The binder covered an extended strand near the C-terminus of a PKD domain-containing protein from Brevibacterium, along with a neighboring patch of aromatic and aliphatic side chains. Its first strand paired with the target's, its helix lay over the patch, and its second strand faced the target's tail.

Target: MTWEDVGETSIPPSDIFVMPEGWGVVNKPVAVWAGNNSSRTETMELAGYTVEIRVTPAEYKWNFGDGHTTTTTSAGRKPRYAHDADISHSYTESGEYTINLTTSYVGQFRVDGGAWEDIPGTAEIASTPVPVEVYRYVRYLVDEDCTKNPDGPDCP

Starting binder: QTKYYAFEFMGISLEEFKQFLKNQIFDSDEFEDETDDTKVLLIERDKNGNKVGPPKEFTAKELR

The two are predicted to dock like this:
């Protein structure tokens, strides 16, 4: 049995989750984690046989859209804050980026309730890409003396 | 006069920028000198560099 026999419609793509949702700030972390990627078993009929297929996520290949990639064996988790994330990325330039994820599955099959057998190789399942718009901000310390600094942000 | 912080931002809403400050700035080293009473101005600018309305005044406590 091959992954071609299984077919890609048997394995739904992982969800991509991002924090902050849809945006980030230069040099600050954007957290990512995957969902809809638990192990699952499907049943199909092939050439008059009943075949059970079970698949398990093994690797997560992240592409952040700026030339950087990371491979993890964990899906990560939703953090309390982006800087506490298991998996994150910081963009060095503002702009529009697209985050891509490919989840690698390993699997086994059995025929008519027989012994489980390994499916050679992996299934590589691409997720729907998620956009992230990255912004800049300016921070500065201000002296409030408007008579000496009339250009201050709190001055008329 | 008392020193304070100003933040200028563009491209996102005031509420989104407040959430960013809460989640990513106030728990970082960028605000090591602040107290709860530290004055913070948030200044929205448009693409031409002009202020979008008057600066909004907050305390650090209000933004946390």
């Amino acid at each position: 049995m091959t992954w071609e026999d299984v077919g890609e419609t048997s394995i739904p793509p992982s969800d991509i989750f991002v924090m902050p949702e849809g945006w980030g700030v230069v040099n600050k972390p954007v957290a990512v984690w995957a969902g809809n990627n638990s192990s699952r078993t499907e049943t199909m009929e092939l050439a008059g046989y009943t075949v059970e297929i079970r698949v398990t996520p093994a690797e997560y290949k992240w592409n952040f859209g700026d030339g950087h990639t990371t491979t993890t064996t964990s899906a990560g988790r939703k953090p309390r804050y982006a800087h506490d994330a298991d998996i994150s990325h910081s963009y060095t330039e503002s702009g529009e980026y697209t985050i891509n994820l490919t989840t690698s599955y390993v699997g086994q099959f059995r025929v008519d309730g027989g012994a489980w057998e390994d499916i050679p190789g992996t299934a590589e399942i691409a997720s729907t890409p998620v956009p992230v718009e990255v912004y800049r901000y300016v921070r500065y310390l201000v002296d409030e003396d408007c008579t000496k600094n009339p250009d201050g942000p709190d001055c008329p | 006069q008392t020193k304070y912080y100003a933040f200028e931002f563009m491209g996102i809403s005031l509420e989104e920028f407040k959430q960013f400050l809460k989640n990513q700035i106030f728990d970082s080293d960028e605000f090591e000198d602040e107290t709860d009473d530290t004055k913070v101005l948030l200044i929205e600018r448009d693409k031409n560099g002009n202020k979008v309305g008057p600066p909004k005044e907050f305390t650090a406590k209000e933004l946390r």

All structures and changes in binding described here were computed, not measured. Each candidate was made from, and compared with, the best design so far, called the parent. Mutations always refer to the binder.

## Candidate 1: Q24W

Q24W left predicted affinity about the same. The helix glutamine had hydrogen-bonded to the backbone of target P29. Tryptophan gave up that bond and lay against target K28, P29 and H83, apparently an even trade. It was not kept.

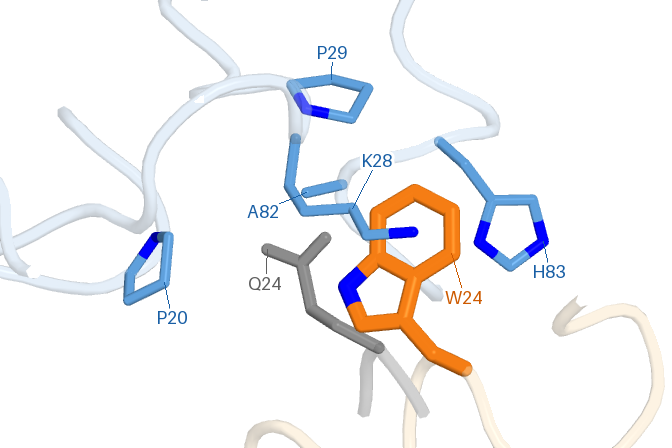
Q24W near target K28, P29 and H83, with the old side chain gray, the new one orange and target residues blue. The close-ups each come from a single predicted structure, whose polar contacts are dashed; some don't hold up in repeat predictions, and the text doesn't count them.

## Candidate 2: Q1E/F17E

Q1E/F17E was computed to be unfavorable, and no reliable pose emerged. Binder Q1 had only grazed target D143, while F17, on the helix, had rested against target Y137. Replacing that ring with a charge was a plausible cause, though added acid near D143 could also have contributed.

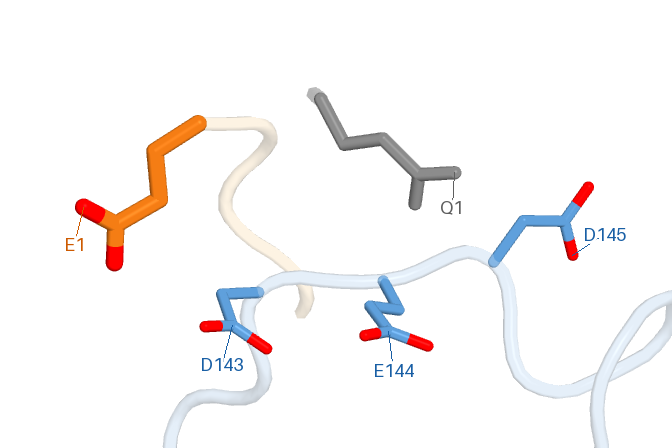
Q1E beside target D143, E144 and D145.

## Candidate 3: A6K

A6K scored level with the parent and was dropped. This first-strand position kept its backbone pairing and packing with target Y140. Lysine added a hydrogen bond to the backbone of target P156, but binder K39 lost its salt bridge to target D154, perhaps offsetting the gain.

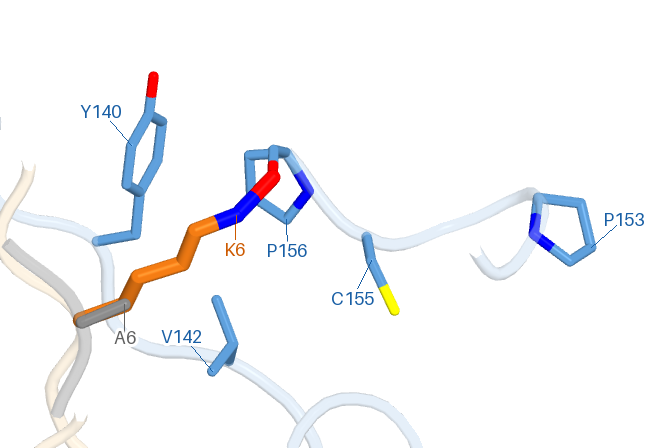
A6K near target Y140, V142 and P156.

## Candidate 4: F17W/L41E

F17W/L41E was less likely to bind, by the model, which could not place it confidently. Tryptophan may have been too bulky against target Y137, or glutamate may have been repelled where the second-strand leucine had touched target P153 and D154.

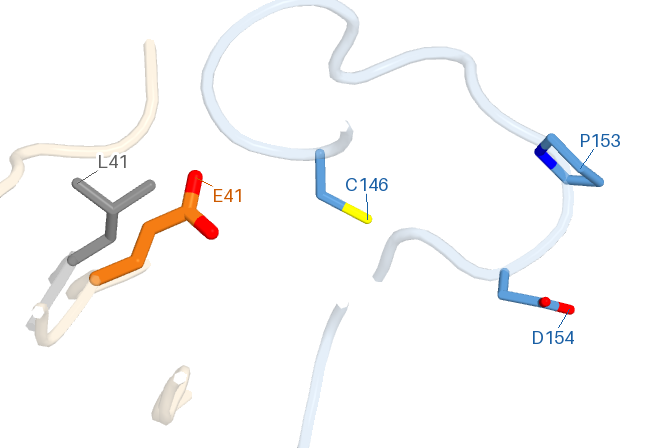
L41E near target C146, P153 and D154.

## Candidate 5: F7V/L41F

With F7V/L41F, predicted binding hardly moved, so the parent stayed. Valine in the first strand still packed against target Y137 and R139, suggesting that a smaller nonpolar group could stand in for the ring. Binder F41 retained the contact with target P153 but not D154.

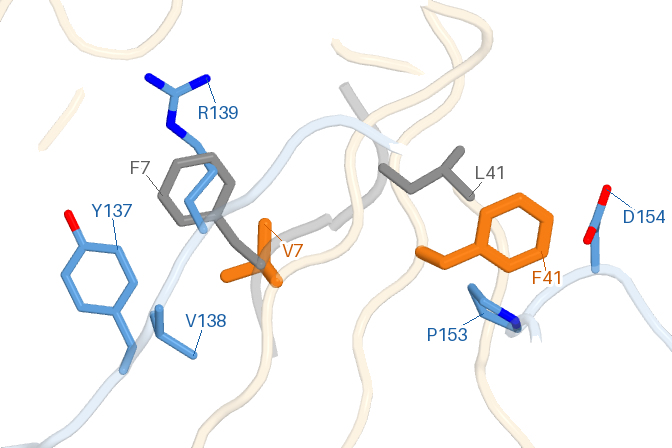
F7V and L41F with target Y137, R139, P153 and D154.

## Candidate 6: M10Y

M10Y was far superior by the score and became the parent. Methionine, at the end of the first strand, had scarcely reached target Y135. Tyrosine packed against target R136 and paired with its backbone, while binder K47 gained a salt bridge to target E133. Aromatic residues suit strands and lie well against arginine, so the ring probably helped extend the shared sheet.

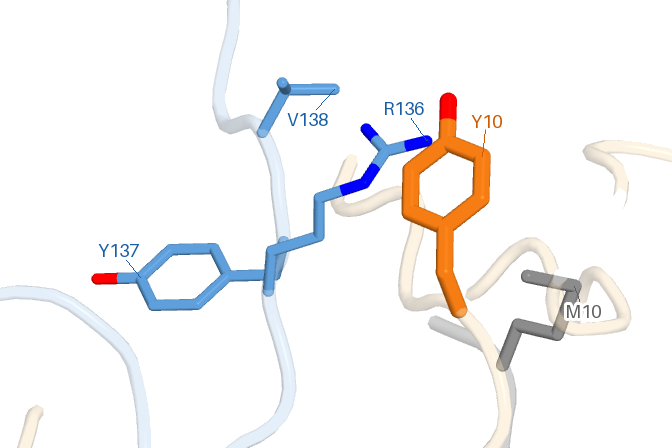
M10Y alongside target R136, Y137 and V138.

## Candidate 7: F7E/F20M

Predicted affinity was lower for F7E/F20M, and the pose shifted. Binder E7 formed a salt bridge with target R139 and a hydrogen bond with target Y137. On the helix, however, F20 had nestled among target W23, V25, K28 and Y137, whereas methionine reached only target W23 and Y135. The new polar bonds may not have repaid the lost packing.

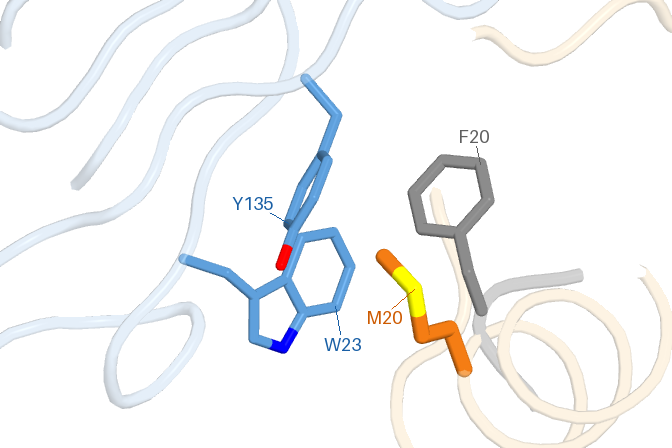
F20M near target W23 and Y135, with the old binder overlaid on the new pose.

## Candidate 8: Y4K/A6Y

Y4K/A6Y was computed to be neutral and was set aside. Both positions kept their backbone pairing. Binder K4 lost the old tyrosine's packing against target V142, E144 and T147, while binder Y6 touched target Y140 and V142, just as alanine had.

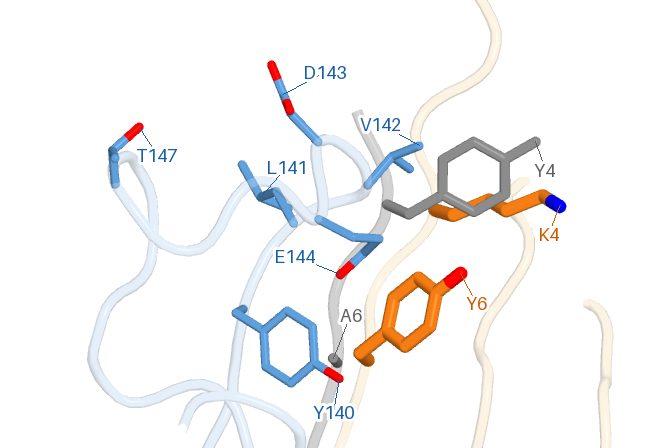
Y4K and A6Y near target Y140, V142, E144 and T147.

## Candidate 9: N23K/L41M

N23K/L41M was expected to hurt binding. Like the asparagine before it, the helix lysine only brushed target Y81 and H83, and methionine took over leucine's contact with target T147. Binder E30 lost a backbone hydrogen bond to target R139, but the contacts offered no clear explanation.

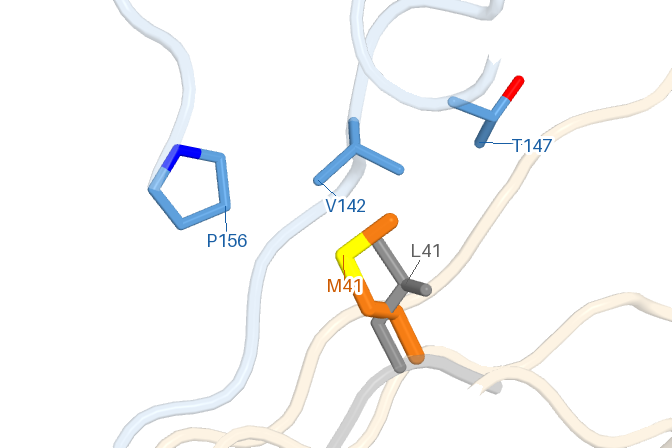
L41M near target V142, T147 and P156.

## Candidate 10: G11Y/K47N

G11Y/K47N was far inferior by the score, with no dependable pose. Binder G11, in the loop after the first strand, had made little contact with target Y135, but may have allowed a turn that tyrosine could not. Asparagine also removed the charge that binder K47 had paired with target E133. Either change could have been responsible.

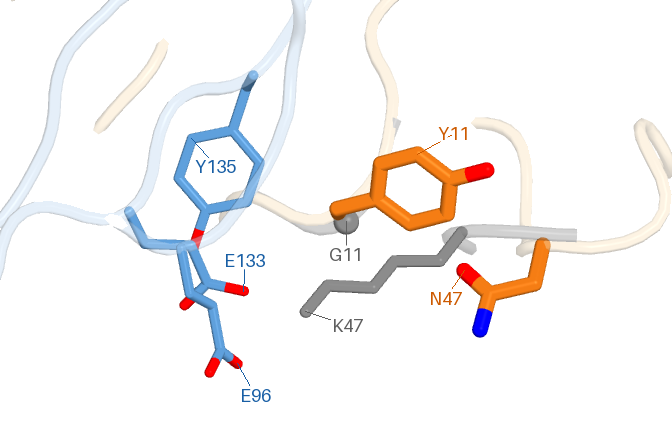
G11Y and K47N near target E96, E133 and Y135.

## Candidate 11: E8Y/I25R

The model judged E8Y/I25R less likely to bind. Tyrosine preserved the backbone pairing with target V138 but lost glutamate's packing there and its hydrogen bond to target Y140. On the helix, isoleucine had lightly touched target K28 and Y137, and arginine found no lasting partner. The lost hydrogen bond alone need not have caused the decline.

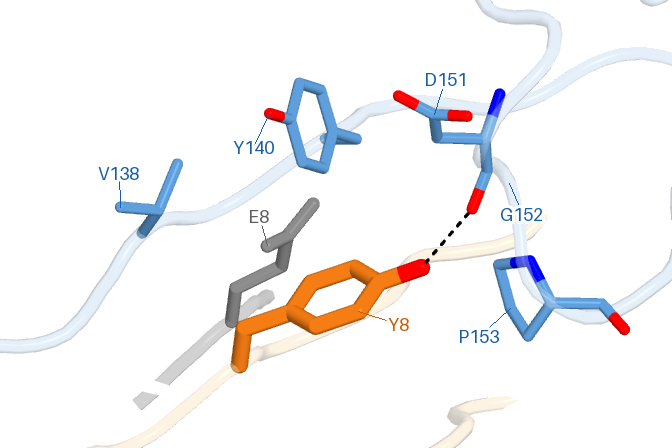
E8Y near target V138, Y140 and P153.

## Candidate 12: Y4A/A6W

Y4A/A6W was computed to be favorable and was carried forward. Binder A4 retained only its backbone pairing with target V142. Tryptophan at position 6 reached beyond target Y140 and V142 to C146, P150 and P156, and hydrogen-bonded to target T147. Shrinking one side chain may have made room for its neighbor, though neither mutation was tested alone.

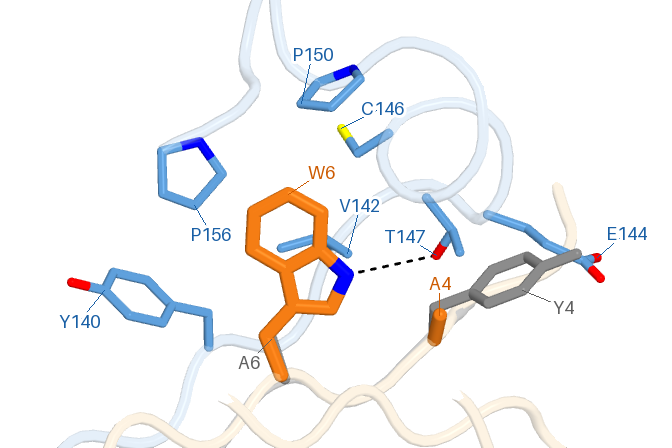
Y4A and A6W among target Y140, V142, C146, T147, P150 and P156.

## Candidate 13: Y5V/E16W

Predicted affinity fell sharply with Y5V/E16W. The first-strand tyrosine had lain across target R139 and L141, which valine barely reached. On the helix, a faint contact with target W23 became an equally faint one with target Y135, and binder I12 lost its packing against that W23. Losing the ring at position 5 was a likely contributor, but was not isolated.

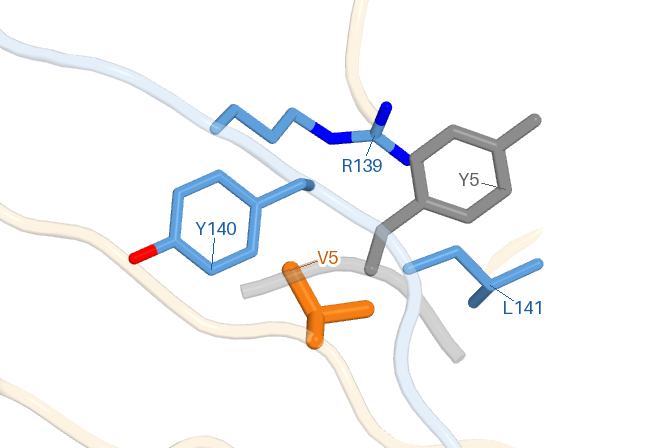
Y5V facing target R139, Y140 and L141.

## Candidate 14: W6N/Q24E

W6N/Q24E was expected to help and became the new parent. Asparagine surrendered much of tryptophan's packing but hydrogen-bonded to target Y140 and the backbone of target P153. Binder Q24 had by now been only loosely engaged, whereas glutamate packed against target H83 and hydrogen-bonded to it and to the backbone of target A82. A carboxylate is a good partner for such hydrogen-bond donors and may have anchored the helix.

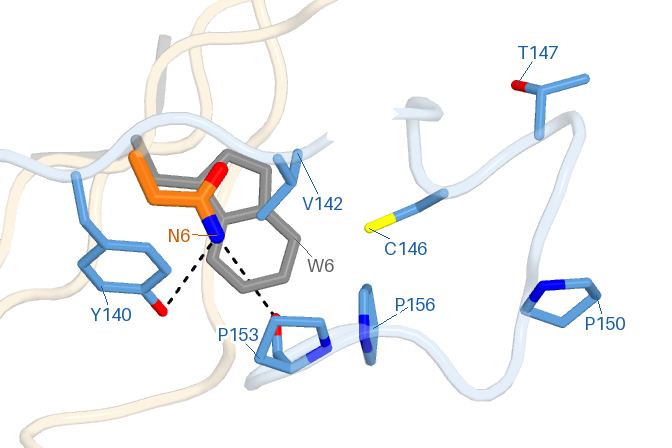
W6N near target Y140, V142, C146 and P153.

## Candidate 15: F7K

F7K was computed to be strongly unfavorable. Phenylalanine had packed against target Y137 and R139, but lysine held no stable contact. The pose moved, and binder A4 lost its pairing with target V142. Since valine had been tolerated in candidate 5, the trouble was probably trading a nonpolar group for a positive charge beside arginine.

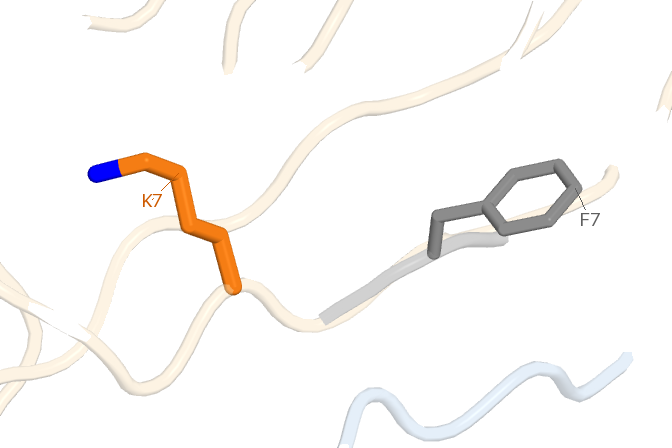
F7K with the old binder overlaid on the new pose, and no target residue close enough to be drawn.

## Candidate 16: T2N/N6W

T2N/N6W made no appreciable difference to predicted binding and was not adopted. Near the binder's N-terminus, threonine's contact with target K148 gave way to asparagine's hydrogen bonds with target E144. Tryptophan regained packing against target V142, C146 and P156 at the cost of N6's side-chain hydrogen bonds. Position 6 thus seemed to accept either chemistry.

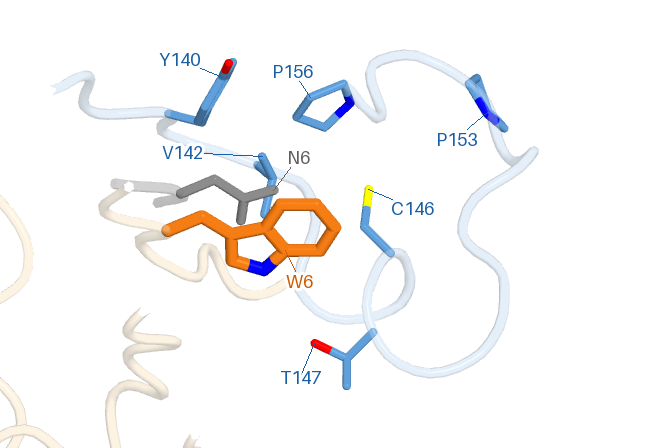
N6W near target Y140, V142, C146 and P156.

## Candidate 17: E24A

E24A was much less likely to bind, by the model. Alanine lost the hydrogen bonds to target A82 and H83 and made no persistent contact. Binder F26 and D27 picked up contacts with target Y81 and H83, evidently without compensating. This single mutation supported the idea that the glutamate anchored the helix.

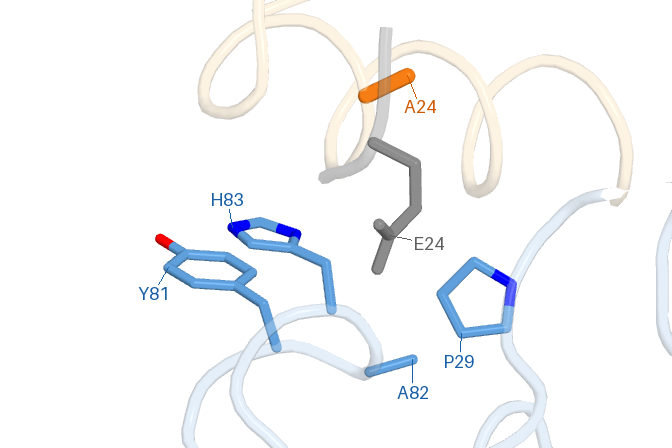
E24A near target P29, Y81, A82 and H83.

## What the target wants

The best design was candidate 14, which differed from the start by Y4A/A6N/M10Y/Q24E and was far superior to it by the score.

Final binder: QTKAYNFEFYGISLEEFKQFLKNEIFDSDEFEDETDDTKVLLIERDKNGNKVGPPKEFTAKELR

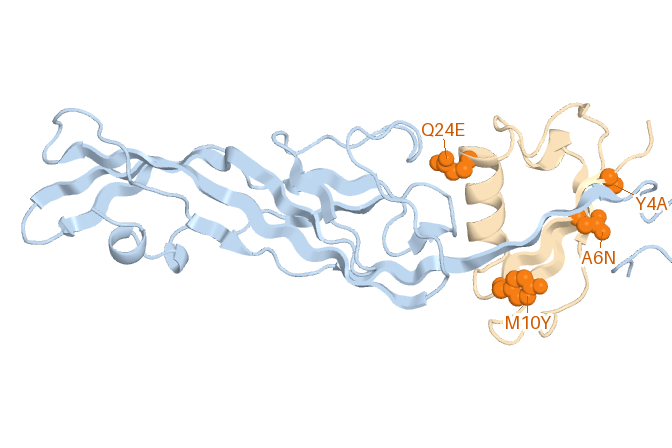
The final complex, with the target pale blue, the binder pale orange and side chains that differ from the start as orange spheres.

The predictions favored a strand whose positions 4, 6, 8 and 10 paired with the backbone of target V142, Y140, V138 and R136. The clearest single-mutation evidence supported tyrosine at binder position 10, a nonpolar group at 7 against target Y137 and R139, and glutamate at 24 for target A82 and H83. Positions 4 and 6 were permissive, with alanine at 4 working alongside either tryptophan or asparagine at 6.

On the weaker evidence of paired mutations, the predictions also favored keeping the binder's Y5, F17 and F20 against the target's aromatic and aliphatic surfaces, along with E8, G11 and K47. They argued most firmly against lysine at position 7 and alanine at 24, and gave little reason to trade established ring packing for a new salt bridge.